# Side-chain substitutions in a nanobody designed against ribonuclease P protein

The target is the ribonuclease P protein component from *Psychroflexus*, or possibly one domain of it.

Target sequence: MAKQTIYKTERLKSRKAIDRLFSQRQFNKAFPLKLQYEITTNTHHQFAVVVPKRLHKHAVDRNKIKRQIREAFRLQKHELQQKVHFNMMFIYTSPQQLQFEQIFKAVKRHISFLNQLKS

Starting nanobody, numbered sequentially along the chain: QVQLVETGGGLVQPGGSLKLSCAASGSISRINQIGWYRQAPGKQRELVATMYRSGFTISEDSVKGRFTISRDNAKNTVYLQMNSLKPEDTAVYYCNADDARNIFRDYWGQGTQVTVSS

All structures and binding effects described here, however plausible, are computed predictions rather than measurements.

## 1. F56T

Phe56, in CDR2 of the nanobody, rests against Gln116 on a target helix. With F56T, predicted affinity decreases, and the starting design remains the template.

Thr56 makes no lasting contact, probably because it is too short to reach the helix. The losses spread further: binder Ile58 leaves target Arg109, binder Glu46 gives up its salt bridge to target Lys105, and binder Tyr37 loses its hydrogen bond to the backbone of target Phe31.

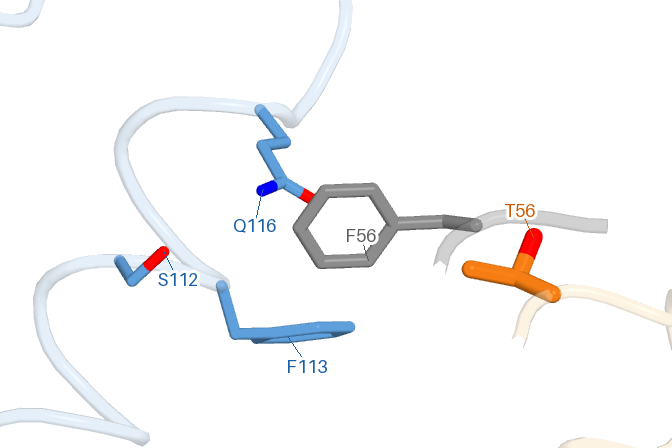
F56T near target Ser112, Phe113 and Gln116, with the old side chain in gray, the new one in orange and target residues in blue. The close-ups each come from a single predicted structure, whose polar contacts are dashed; the text goes by what most predictions agree on, which may be fewer bonds.

## 2. D98S and A100W

In CDR3, Asp98 lies against Lys29 on a target strand, while Ala100 only grazes target Arg25 and Phe27. Combining D98S with A100W is predicted to be strongly deleterious.

The variant cannot be placed reliably on the target. Serine removes a negative charge beside a lysine, and tryptophan may crowd the loop, but their effects cannot be separated.

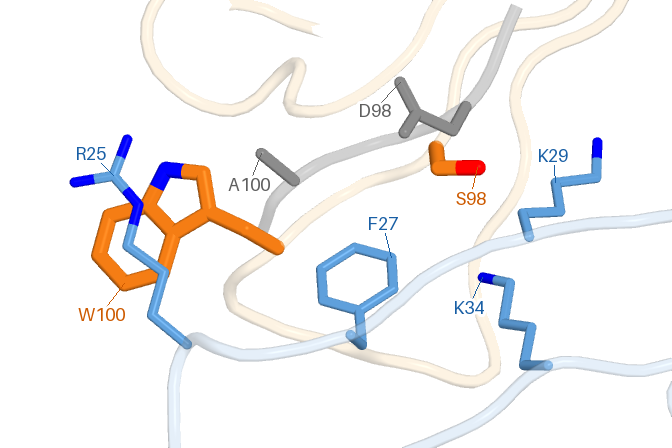
D98S and A100W with target Arg25, Phe27, Lys29 and Lys34.

## 3. D98N and R101V

D98N replaces the aspartate touching target Lys29 with its neutral amide. R101V removes a CDR3 arginine that sits near the like charge of target Arg25. The modelled interface deteriorates sharply.

No dependable binding geometry emerges. Any relief of repulsion may be outweighed by the loss of the Asp98 charge, or valine may distort the loop.

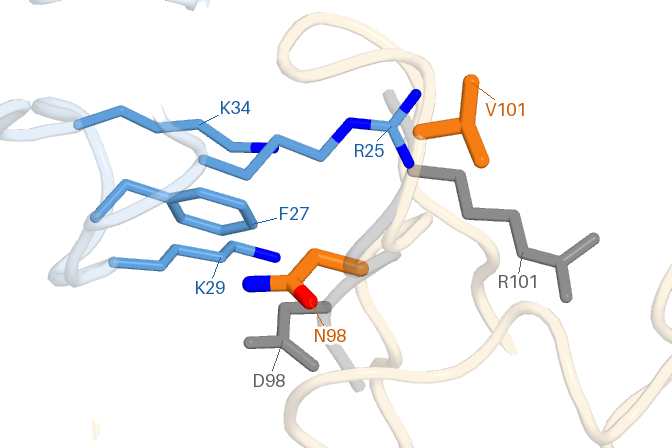
D98N and R101V with target Arg25, Phe27, Lys29 and Lys34.

## 4. I103Q

Ile103 in CDR3 contacts target Phe27, Lys34 and Gln36, and its backbone forms a hydrogen bond with Lys34. The I103Q variant is expected to be a weaker binder.

Its position on the target is uncertain. Glutamine is longer and more flexible than the β-branched isoleucine, and may fit less snugly against the target's strands.

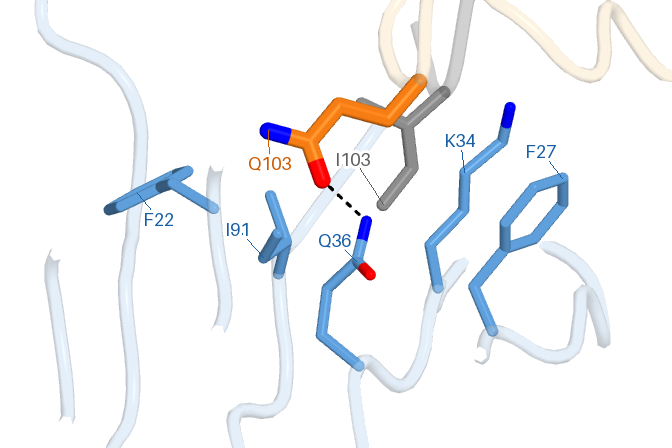
I103Q among target Phe22, Phe27, Lys34, Gln36 and Ile91.

## 5. N102D

Asn102, also in CDR3, has no persistent contact with the target. N102D is predicted to be neutral and is not retained.

Asp102 is likewise out of contact. A similarly shaped side chain away from the target's surface appears to be tolerated, even when it adds a charge.

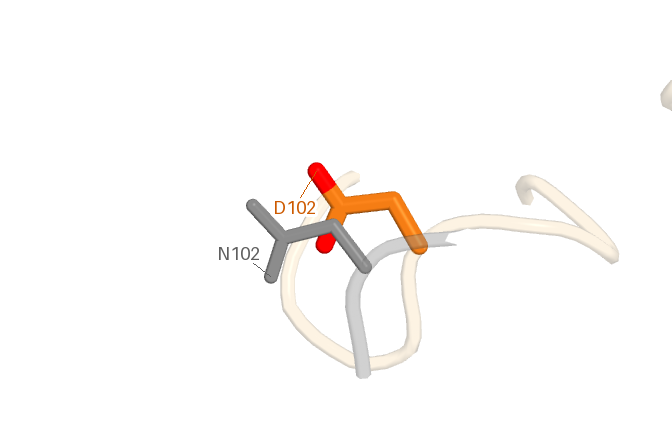
N102D, with no target residue close enough to be drawn.

## 6. Y52L and F56T

This variant replaces two CDR2 aromatics through Y52L and F56T. Tyr52 hydrogen-bonds to target Asn28 and lies against both Asn28 and Phe113, linking a strand to a helix, while Phe56 meets target Gln116. Predicted affinity decreases steeply.

The complex has no well-defined arrangement. The decline exceeds that of F56T alone, which suggests an additional cost from Y52L. Leucine is hydrophobic but offers neither a flat ring nor a hydroxyl group.

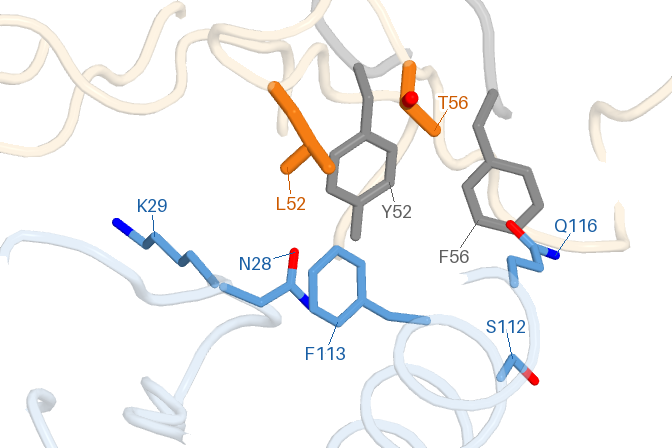
Y52L and F56T with target Asn28, Lys29, Ser112, Phe113 and Gln116.

## 7. I58Y and N102D

Ile58 in CDR2 touches Arg109 on a target helix, whereas Asn102 makes no regular contact. Together, I58Y and N102D are expected to enhance affinity, and this variant becomes the template.

Tyr58 keeps the contact with Arg109 and extends to target Ser112, about one helical turn away. Asp102 still has no partner. Because N102D alone was predicted to be neutral, the gain probably comes from the tyrosine, whose broad ring can cover more of the helix.

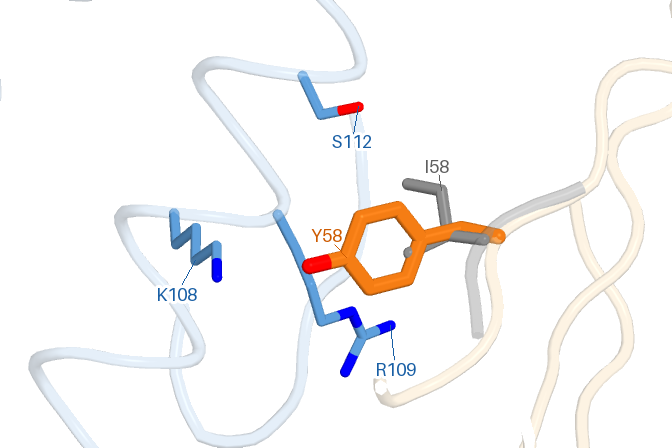
I58Y beside target Lys108, Arg109 and Ser112.

## 8. N32E

Asn32 lies in CDR1 and does not consistently touch the target. When N32E places an acid there, the modelled interface deteriorates, so the template is unchanged.

Glu32 finds no partner, and binder Ile103 loses its packing against target Lys34. The effect seems indirect, and the contacts do not reveal its cause.

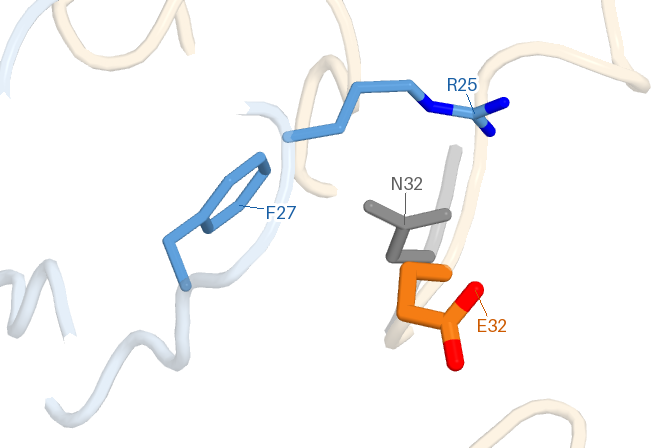
N32E with target Arg25 and Phe27.

## 9. Y52R and R105I

Y52R replaces the tyrosine that engages target Asn28 and Phe113, and R105I replaces a CDR3 arginine that just brushes target Lys34. The pair is expected to reduce affinity greatly.

The model yields no trustworthy placement. A flexible, charged arginine is probably a poor substitute for a ring lying against Phe113, although R105I may also contribute.

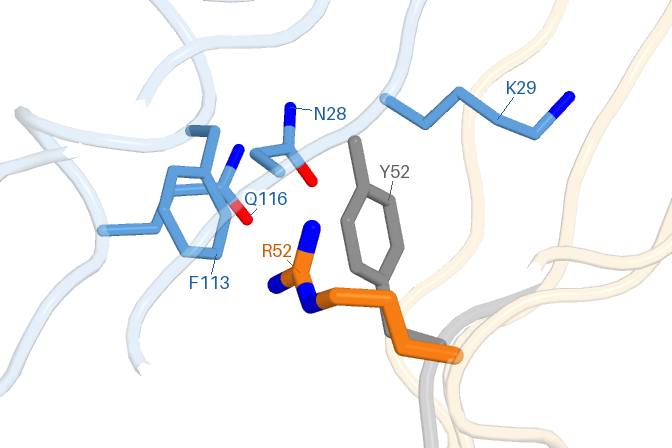
Y52R with target Asn28, Lys29, Phe113 and Gln116.

## 10. I34M and A100I

Ile34 in CDR1 has no sustained target contact, and Ala100 in CDR3 lightly touches target Phe27. With I34M and A100I, predicted affinity decreases.

Met34 remains out of contact, while Ile100 only skims target Arg25. The added bulk therefore brings no substantial packing. Either substitution might disturb its loop, but the contacts do not settle the matter.

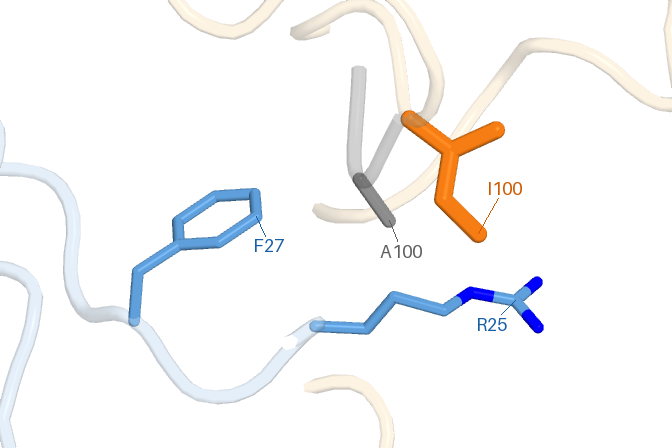
A100I near target Arg25 and Phe27.

## 11. D98L and R101A

D98L puts a hydrocarbon side chain in place of the aspartate against target Lys29, and R101A shortens the arginine near target Arg25. The result is expected to be a much weaker binder.

Its binding mode is unresolved. Serine, asparagine and leucine at position 98 have all accompanied large predicted losses, which points to a role for the carboxylate. Each came with a second substitution, however, so this remains an inference.

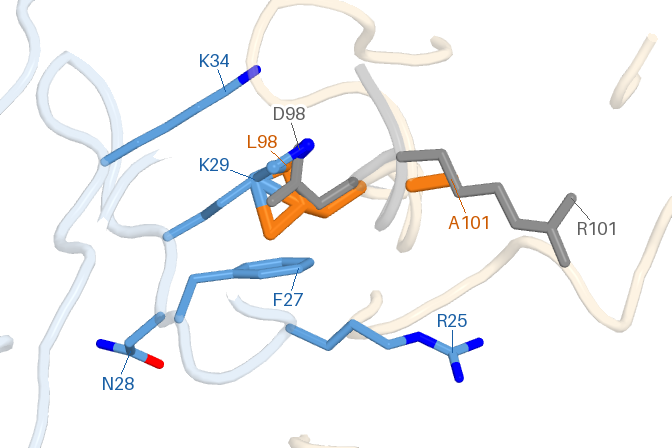
D98L and R101A with target Arg25, Phe27, Asn28, Lys29 and Lys34.

## 12. R30N and N32E

Neither Arg30 nor Asn32 in CDR1 holds a stable contact with the target. R30N combined with N32E is predicted to be beneficial, and both substitutions enter the template.

The new residues also stay out of contact. Elsewhere, binder Phe56 gains packing against target Phe113, while binder Ile103 loses its backbone hydrogen bond to target Lys34. Since N32E alone lowered predicted affinity on the same template, R30N makes the difference, at least when Glu32 is present. Removing a positive charge may ease the approach to a target rich in lysine and arginine, or the loop may settle differently.

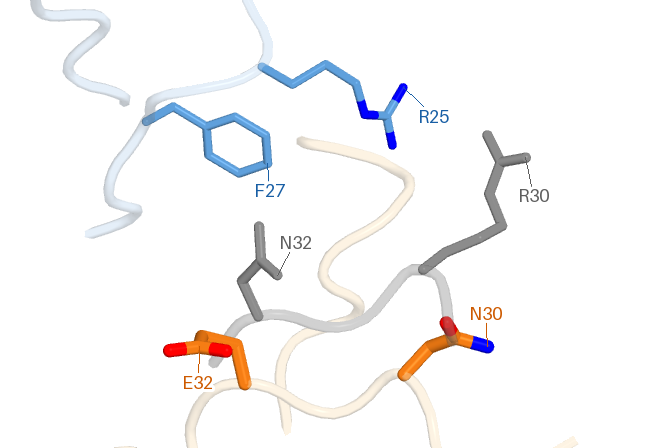
R30N and N32E with target Arg25 and Phe27.

## 13. F56N and F104L

In the current template, Phe56 lies across target Ser112, Phe113 and Gln116, and Phe104 in CDR3 meets Thr93 on a target loop. F56N and F104L remove both rings. The modelled interface deteriorates severely.

The nanobody no longer adopts a credible position. Asparagine, like threonine, is probably too small and polar at position 56, and leucine may cover less surface at 104. Their individual costs are unknown.

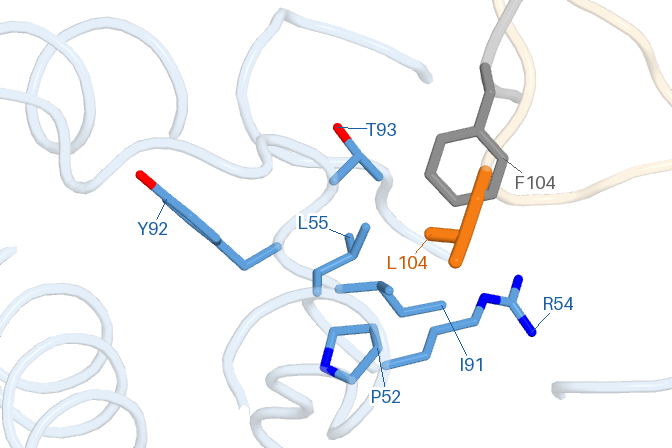
F104L with target Pro52, Arg54, Leu55, Ile91, Tyr92 and Thr93.

## 14. Y52D and F104Y

Y52D exchanges the ring contacting target Asn28 and Phe113 for a short acid, while F104Y adds a hydroxyl to the ring beside target Thr93. A large decrease in predicted affinity follows.

The docking is too uncertain to assign new contacts. Aspartate can accept hydrogen bonds but is unlikely to reproduce the tyrosine's packing. That loss could account for the result, so the tolerance for Tyr104 remains open.

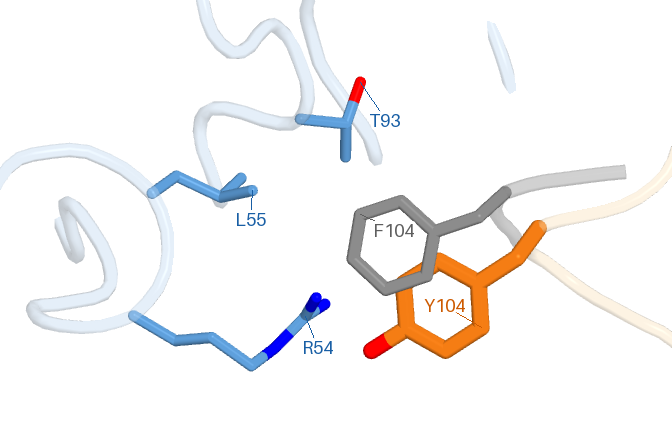
F104Y near target Arg54, Leu55 and Thr93, with the variant superimposed on the template's pose.

## 15. Y52R and D98N

Tyr52 contacts target Asn28 and Phe113, and Asp98 touches the neighboring target Lys29. Introducing Y52R and D98N together is predicted to be highly deleterious.

No convincing complex forms in the model. Both substitutions make the binder more positive near Lys29, and one also removes an aromatic contact. Either could be responsible.

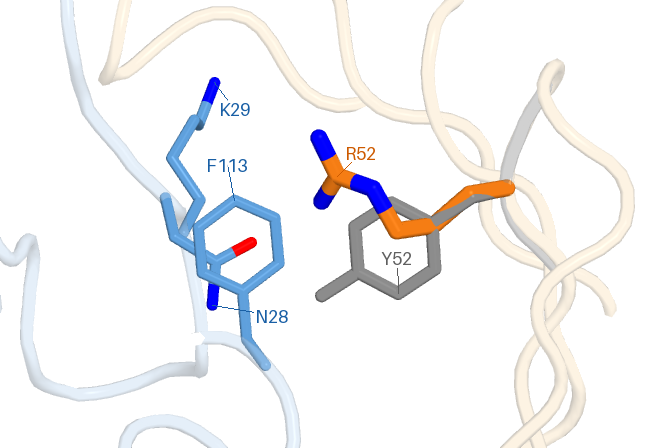
Y52R near target Asn28, Lys29 and Phe113, with the variant overlaid on the template's pose.

## 16. I103T

Ile103 now rests against target Lys34 without its earlier backbone hydrogen bond. With I103T, the modelled interface improves, and the variant becomes the template.

Thr103 both touches Lys34 and hydrogen-bonds to it. Nearby, binder Ala100 gains packing against target Phe27, and binder Phe104 against target Pro52. Threonine keeps the β-branch of isoleucine while adding a hydroxyl group. Glutamine was predicted to be deleterious here in the starting design, so compact shape probably matters as well as polarity.

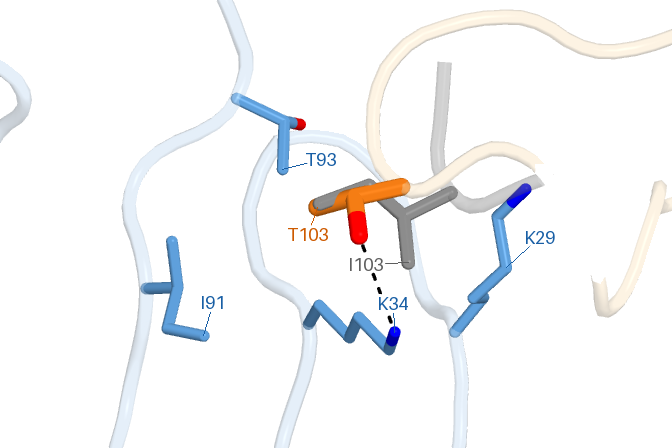
I103T with target Lys29, Lys34, Ile91 and Thr93.

## 17. Y52R

Tyr52 still hydrogen-bonds to target Asn28 and lies against Asn28 and Phe113. On its own, Y52R is expected to reduce affinity markedly, and it is not adopted.

The variant has no reliable orientation on the target. This isolates position 52 and shows that arginine there suffices for a large predicted loss. Together with the leucine and aspartate variants, it suggests that the site needs a ring that can both pack and form a hydrogen bond.

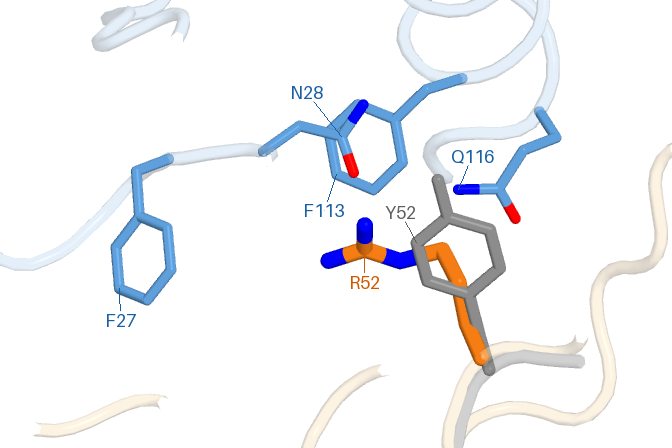
Y52R near target Phe27, Asn28, Phe113 and Gln116, with the variant superimposed on the template's pose.

## The resulting design

The best design overall is variant 16, which carries R30N, N32E, I58Y, N102D and I103T. Its interface is modelled with confidence, and it is expected to be a much stronger binder than the starting nanobody.

Final sequence: QVQLVETGGGLVQPGGSLKLSCAASGSISNIEQIGWYRQAPGKQRELVATMYRSGFTYSEDSVKGRFTISRDNAKNTVYLQMNSLKPEDTAVYYCNADDARDTFRDYWGQGTQVTVSS

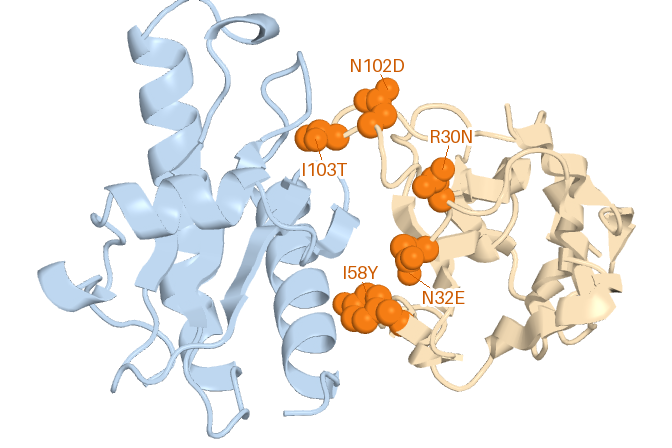
The final complex, with the target in pale blue, the binder in pale orange and the side chains that differ from the start as orange spheres.

## What the predictions favor against this target

Along the target helix from Arg109 to Gln116, the predictions favor aromatic side chains in CDR2. Binder Tyr52 links target Phe113 to Asn28, Phe56 covers Phe113 and Gln116, and Tyr58 spans Arg109 and Ser112. Untested framework contacts accompany them, including a salt bridge from binder Asp61 to target Lys108 and a hydrogen bond from binder Tyr37 to target Arg109.

On the target's strands, the predictions favor acidic and compact polar residues. Target Lys29 contacts binder Asp98, forms a salt bridge with Asp106 and hydrogen-bonds to the CDR3 backbone. Target Lys34 suits a small, branched hydrogen-bonding partner such as Thr103. Binder Ala100 fits against target Phe27, and Phe104 against target Pro52, Arg54, Leu55 and Thr93.

The clearest substitutions to avoid are arginine at binder position 52, threonine at 56 and glutamine at 103. Other replacements of Tyr52, enlargement of Ala100, and changes to Asp98 or Phe104 also look unfavorable, though they were tested only in pairs. Added negative charge is not enough by itself: Asp102 alone is predicted to be neutral, and Glu32 is favored only alongside R30N.